# A minibinder against a Phocaeicola DUF3836 protein

The starting design was a minibinder of 63 residues, with a helix and one strand resting against the largely β-stranded surface of its target, a DUF3836 domain-containing protein from Phocaeicola. Nothing here was measured: every structure and every effect is a prediction.

Target sequence: MKAIVLKSVFVMAFGAMSFTTVHAEPQGTFIYGEDEHTLLVSTLNQDGKTLTPCIKYEYKRNTNGAITEKKAYRWDQYCQQWQPAYLLTVEDGPSTTILTYVEWNRKKKSFTENEQQYIYYSDSNNTLLAVTVTTQETQFTYTTF

Starting design: QRRRRRRRRFRLTRAEPLENGNWMAHFKVRDDDDDDDDVTVVAREVTPPALEALLLFEAIKRR

Predicted starting complex, target first:
């Protein structure tokens, strides 16, 4: 077996660990509550009995049940409310899938900050062939052919 | 015996968190022409946004 490193390919795990970007790394015990449209992630407090909210994800789906949007909120303990964090939207096509990531801008109260776009190219069996990444300020293409 | 196909097919097999908050992702890779040996490819320092996008892509396409 050979190992080849691809710097252009990005992978994010679902769950609490995937969104601790200011973070070093996942810590403590995470408790998950979910329904069809929402995933709520909480941490277990030091008392071992109560929970502190951490992250909430809200999903939208089309009529076929496929996810078209994922919106992330972070819990603000001081204000005791969910603050928008980022939005991921999906444009799914027969040979390309476009995922657009954009962060919340608190001043504008909109998802307009730090936009990144991931364009996935797939074959007829939905196997990944290549990915390109573009940013709001700079466009660059990176292919793994 | 000529190379007429140059496409590689990537299959995500695992993702590991790194201490700095990024991720390391592992793929199996196959050429169209080869009846064969999967090669393991590792993407290092995958950012959380990039990882989430890839996982969402996988969830959409693997249903």
């Amino acid at each position: 077996m050979k190992a080849i490193v691809l710097k252009s390919v990005f992978v994010m795990a679902f769950g609490a660990m995937s969104f601790t970007t200011v973070h070093a790394e996942p810590q403590g015990t995470f408790i998950y509550g979910e329904d069809e449209h929402t995933l709520l992630v909480s941490t277990l407090n030091q008392d071992g009995k109560t929970l502190t909210p951490c992250i909430k994800y809200e999903y939208k789906r089309n009529t076929n049940g496929a996810i078209t949007e994922k919106k992330a909120y972070r819990w603000d303990q001081y204000c005791q409310q969910w603050q928008p964090a980022y939005l991921l939207t999906v444009e799914d096509g027969p040979s390309t899938t476009i995922l657009t990531y954009v962060e919340w801008n608190r001043k504008k109260k909109s998802f307009t900050e730090n936009e990144q776009q991931y364009i996935y190219y797939s074959d007829s069996n939905n196997t990944l062939l290549a990915v390109t990444v573009t940013t709001q300020e700079t466009q660059f293409t990176y292919t793994t052919f | 015996q000529r190379r007429r196909r140059r496409r590689r097919r990537f299959r995500l097999t695992r993702a590991e968190p790194l201490e700095n908050g990024n991720w390391m992702a592992h793929f199996k890779v196959r050429d169209d022409d080869d009846d064969d040996d999967d090669v393991t490819v590792v993407a290092r320092e995958v950012t959380p946004p990039a990882l989430e996008a890839l996982l969402l892509f996988e969830a959409i396409k693997r249903r």

On the first strand, binder F10 formed a backbone hydrogen bond with target L128. Along the helix, binder A50, A53, L56, F57 and I60 covered a patch including target L88, V90, L99, Y118 and Y120. On either side, binder E52 and K61 formed salt bridges with target K70 and D92, respectively.

## A to I at position 15, P to A at 48, E to Y at 52

This candidate was predicted to bind worse and had no reliable pose. Binder E52 had paired with target K70 and hydrogen-bonded to Y86, while A15 and P48 made little contact. Losing the charge was a plausible cause, though not isolated here. The starting design remained the working design.

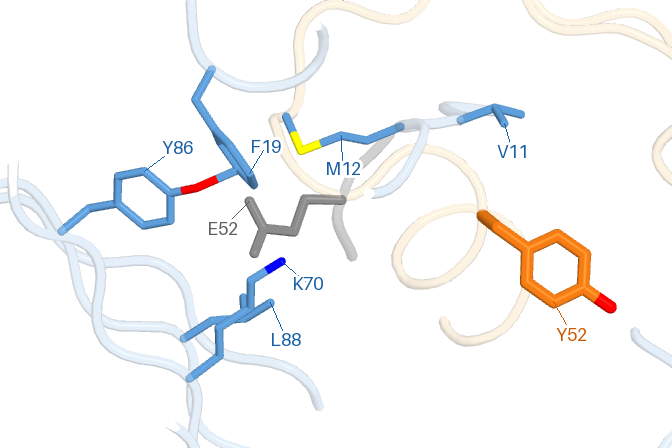
E to Y at position 52 near target K70 and Y86, laid onto the earlier pose, with the old side chain gray, the new one orange and target residues blue. In every panel, a dashed line is a polar contact in that particular model; the discussion ignores those that don't recur across predictions.

## E to Q at position 52

This substitution was computed to be unfavorable, again leaving the pose uncertain, and was dropped. Glutamine resembles glutamate in size and can still hydrogen-bond, but cannot form a salt bridge with target K70. Together with the tyrosine variant, it suggested that the negative charge mattered.

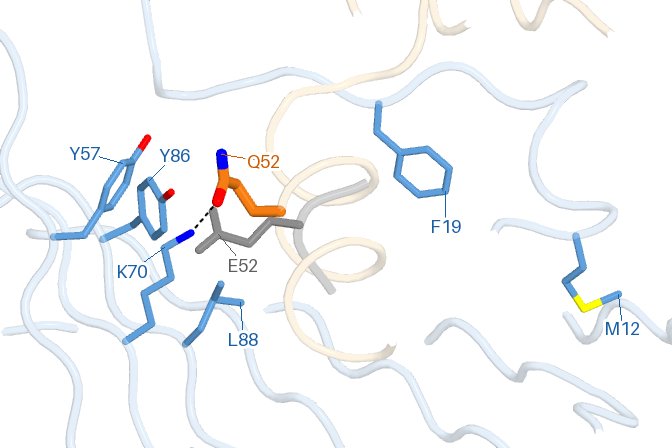
E to Q at position 52, with target K70 and Y86.

## F to Y at position 57

Tyrosine here was predicted to be harmless, with no real gain. In a shifted pose, the ring still lay against target T97, Y120 and L128 and also reached L99, but its hydroxyl found no partner. The working design kept phenylalanine.

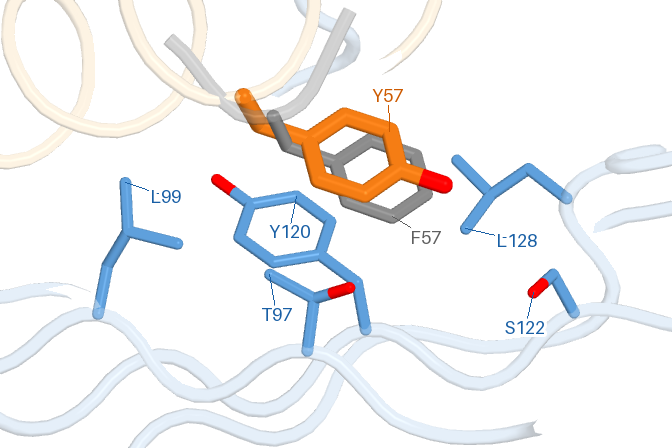
F to Y at position 57, among target T97, L99, Y120 and L128.

## V to N at position 39, L to I at 54, L to N at 55

Together these were predicted to diminish binding, and were discarded. Binder L54 had touched target F10, and L55 target M12 and F14, while V39 had no lasting contact. No dependable pose emerged. Polar asparagine may have suited that greasy patch poorly, or β-branched isoleucine may have strained the helix.

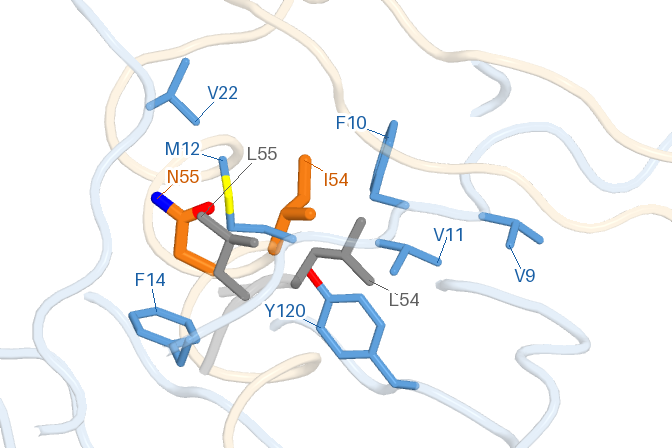
L to I at position 54 and L to N at 55, near target F10, M12 and F14.

## T to I at position 13

Predicted binding was essentially unchanged, and the substitution was not kept. Neither side chain engaged the target from this strand position. The pose moved and binder R7 gained a salt bridge with target D123, without evident benefit.

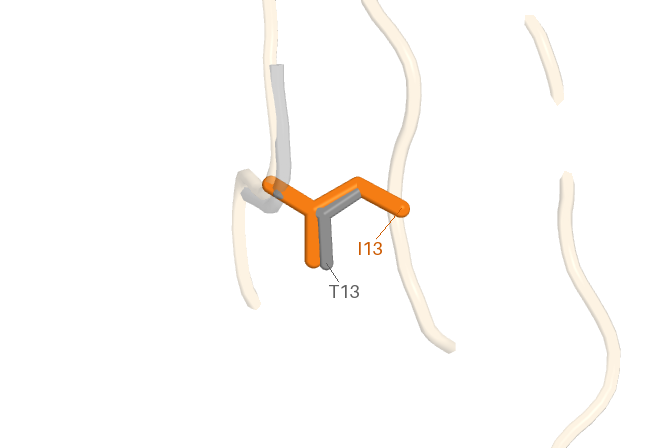
T to I at position 13, with the old binder laid onto the new pose and no target residue close enough to draw.

## W to D at position 23, V to I at 46, L to V at 55

This combination was predicted to be harmful and was set aside, its placement unresolved. Binder W23 had only grazed target V11, and V46 had no stable contact. Shortening L55 may have weakened packing against target M12 and F14, but replacing a large aromatic with aspartate could also have disturbed the binder's fold.

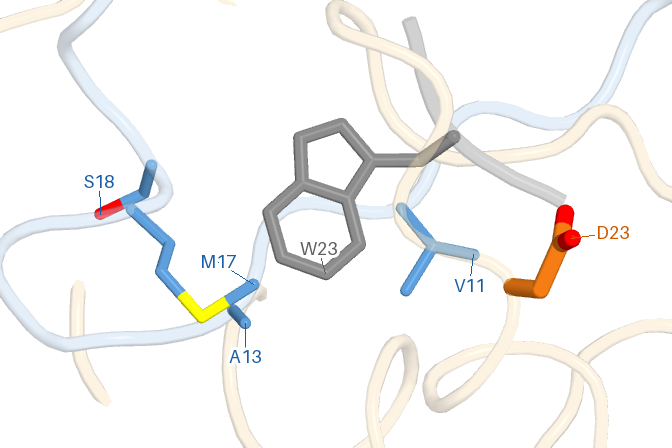
W to D at position 23, laid onto the earlier pose near target V11 and A13.

## A to Y at position 15, A to S at 53, F to Y at 57

This candidate was predicted to bind far better and became the working design. In the helix, binder A53 had touched target L99 and Y118. Serine kept the Y118 contact and added a hydrogen bond to Y120 as the pose adjusted. Binder Y57 kept the phenylalanine's partners, and Y15 made no persistent contact.

A small hydroxyl-bearing side chain beside target tyrosines was an attractive explanation, since Y57 alone had changed little. Serine was never tried alone, however, so the credit belonged to the combination.

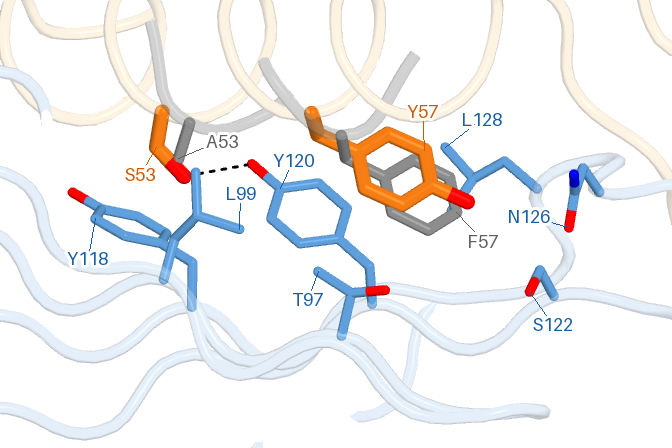
A to S at position 53 and F to Y at 57, with target T97, Y118, Y120 and L128.

## R to V at position 9, S to E at 53, K to N at 61

These substitutions were computed to be strongly unfavorable, gave no trustworthy pose and were dropped. Binder R9 had rested on target T127, S53 had bonded to Y120, and K61 had paired with D92 and hydrogen-bonded to T97. Glutamate may have crowded the serine's site, and asparagine could not preserve the salt bridge; their separate costs remained unknown.

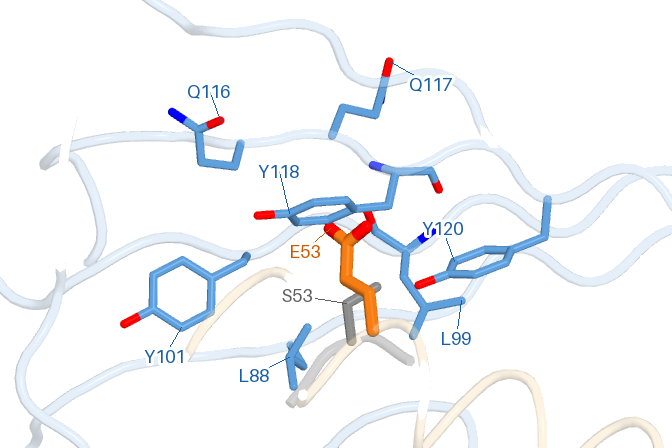
S to E at position 53, laid onto the earlier pose beside target L99, Y118 and Y120.

## E to Q at position 45

Removing this charge was predicted to boost binding, and Q45 joined the working design. The pose shifted, but neither residue on the third strand held the target, so the contacts did not explain the gain.

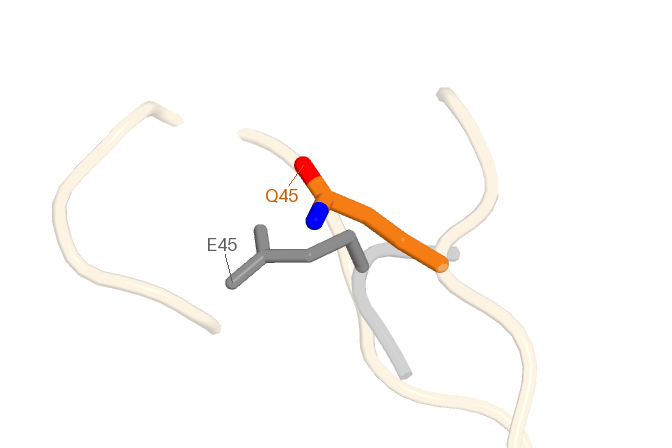
E to Q at position 45, with no target residue close enough to draw.

## A to Q at position 59

This helix substitution was computed to be neutral and was not adopted. Glutamine reached target I67, which alanine had not, but the added contact brought no clear advantage.

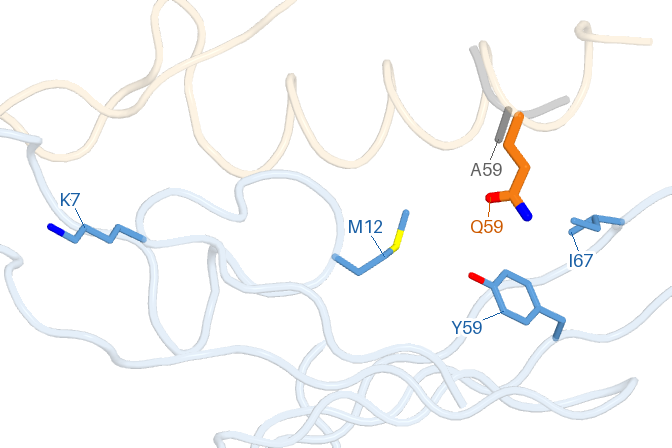
A to Q at position 59, near target I67.

## F to Y at position 10, L to Y at 54, R to L at 63

The candidate was predicted to bind much worse and was discarded. Binder F10 had nestled against target L128, L129 and F145. Tyrosine retained only F145 and lost the backbone bond to L128, perhaps because its hydroxyl fitted this nonpolar site badly.

Binder Y54 preserved the backbone bond to target Y120. Binder L63 gained contact with target N126 while K61 lost it, and R7 paired with target D123. The broken strand pairing was the likeliest culprit, though unproven.

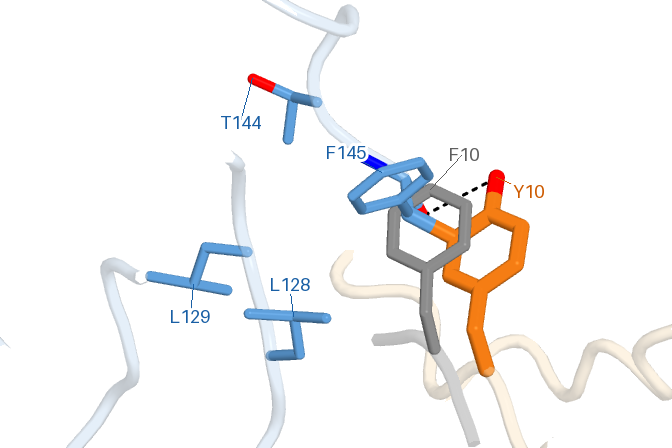
F to Y at position 10, with target L128, L129 and F145.

## A to V at position 50

This small enlargement was predicted to be very harmful, so alanine stayed. Valine still touched target Y118, but the pose shifted and the backbone hydrogen bond to that residue disappeared. The branched side chain probably kept the helix from approaching closely enough.

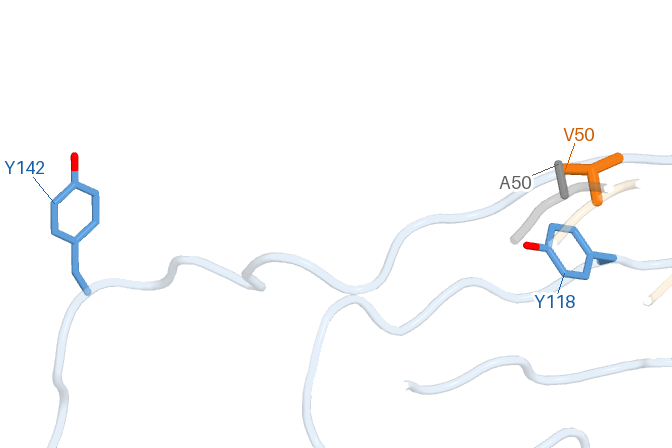
A to V at position 50, beside target Y118.

## F to L at position 10, F to Y at 27, K to R at 61

This trio was predicted to diminish binding sharply and was not kept. Binder L10 lost the backbone bond and all the phenylalanine's packing, touching target T144 instead. Binder Y27 lost the contact F27 had made with target F145. Binder R61 kept the salt bridge to target D92, and hydrogen-bonded to N126 in place of T97. The damage thus appeared to center on the two phenylalanines.

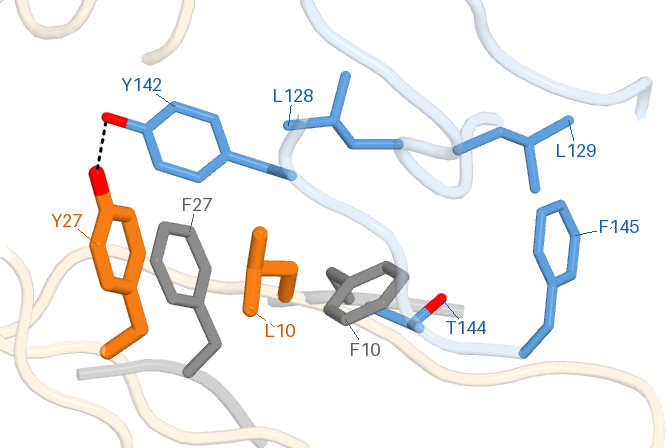
F to L at position 10 and F to Y at 27, near target L128, L129, T144 and F145.

## I to D at position 60

Aspartate was computed to be highly unfavorable, with no settled pose, and isoleucine stayed. Binder I60 had covered target V90. A carboxylate there would probably be costly to bury and might be repelled by nearby target D92.

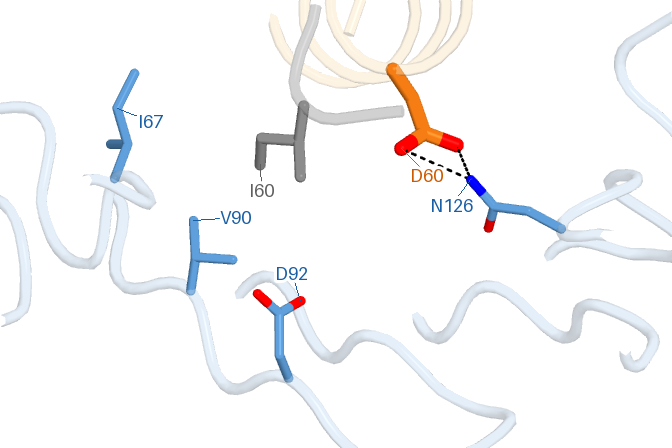
I to D at position 60, with target V90 and D92.

## R to K at position 63

This exchange was predicted to be harmless but no improvement, and was not adopted. Both positively charged residues at the binder's tail lacked a regular partner on the target.

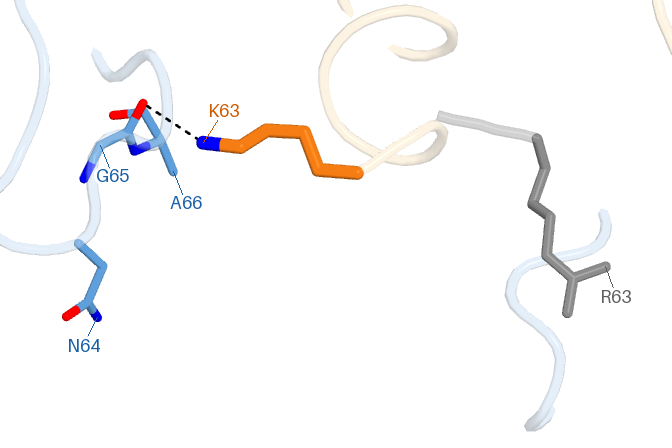
R to K at position 63, with the old binder laid onto the new pose near target N64, G65 and A66.

## R to G at position 14, H to Y at 26, V to E at 42

These strand substitutions were predicted to be helpful and entered the working design. None of the old residues had engaged the target consistently. Afterward the pose shifted and binder G14 merely brushed target A13, which left the gain unexplained.

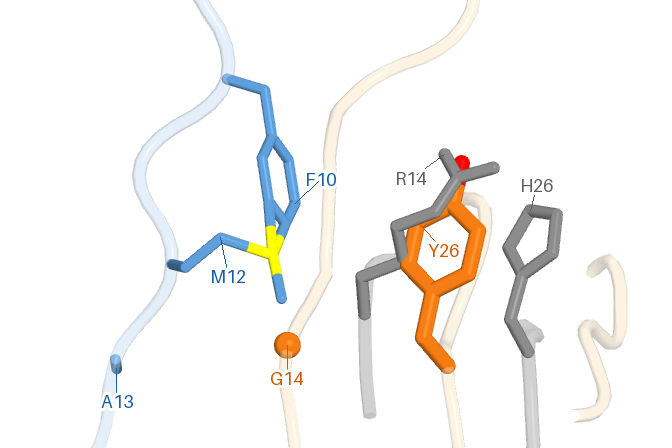
R to G at position 14 and H to Y at 26, with target F10, M12 and A13.

## The resulting design

That candidate was the best overall, with a confidently modelled interface, and was predicted to bind far better than the start. It carried G14, Y15, Y26, E42, Q45, S53 and Y57.

Final design: QRRRRRRRRFRLTGYEPLENGNWMAYFKVRDDDDDDDDVTVEARQVTPPALESLLLYEAIKRR

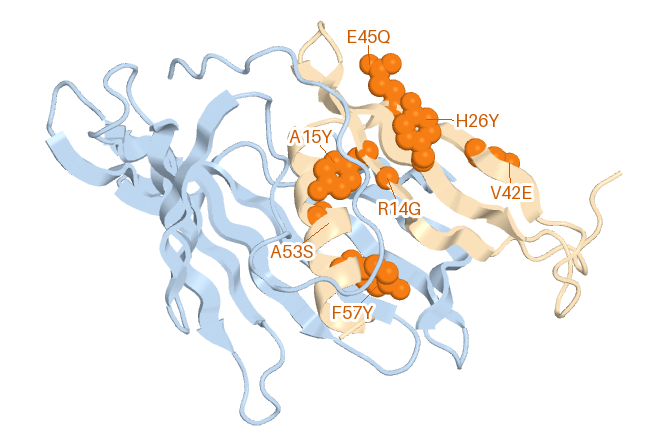
The final complex, with the target pale blue, the binder pale orange and side chains differing from the start as orange spheres.

## What this target wants from a binder

The predictions favored a closely seated helix: small alanine at binder position 50 against target Y118 and, in the best combination, serine at 53 bonding to target Y120. Hydrophobic L56 and I60 covered target L88, L99 and V90, while either phenylalanine or tyrosine served at binder position 57. Opposite charges flanked this patch, with glutamate at 52 for target K70 and lysine at 61 for target D92.

Beside the helix, the predictions favored phenylalanines at binder positions 10 and 27 against target F145, with F10 also pairing its backbone with target L128. They disfavored extra bulk at 50, a neutral residue at 52 and a negative charge at 60. Replacing binder F10 or L55 also looked risky, although those positions were changed only alongside others.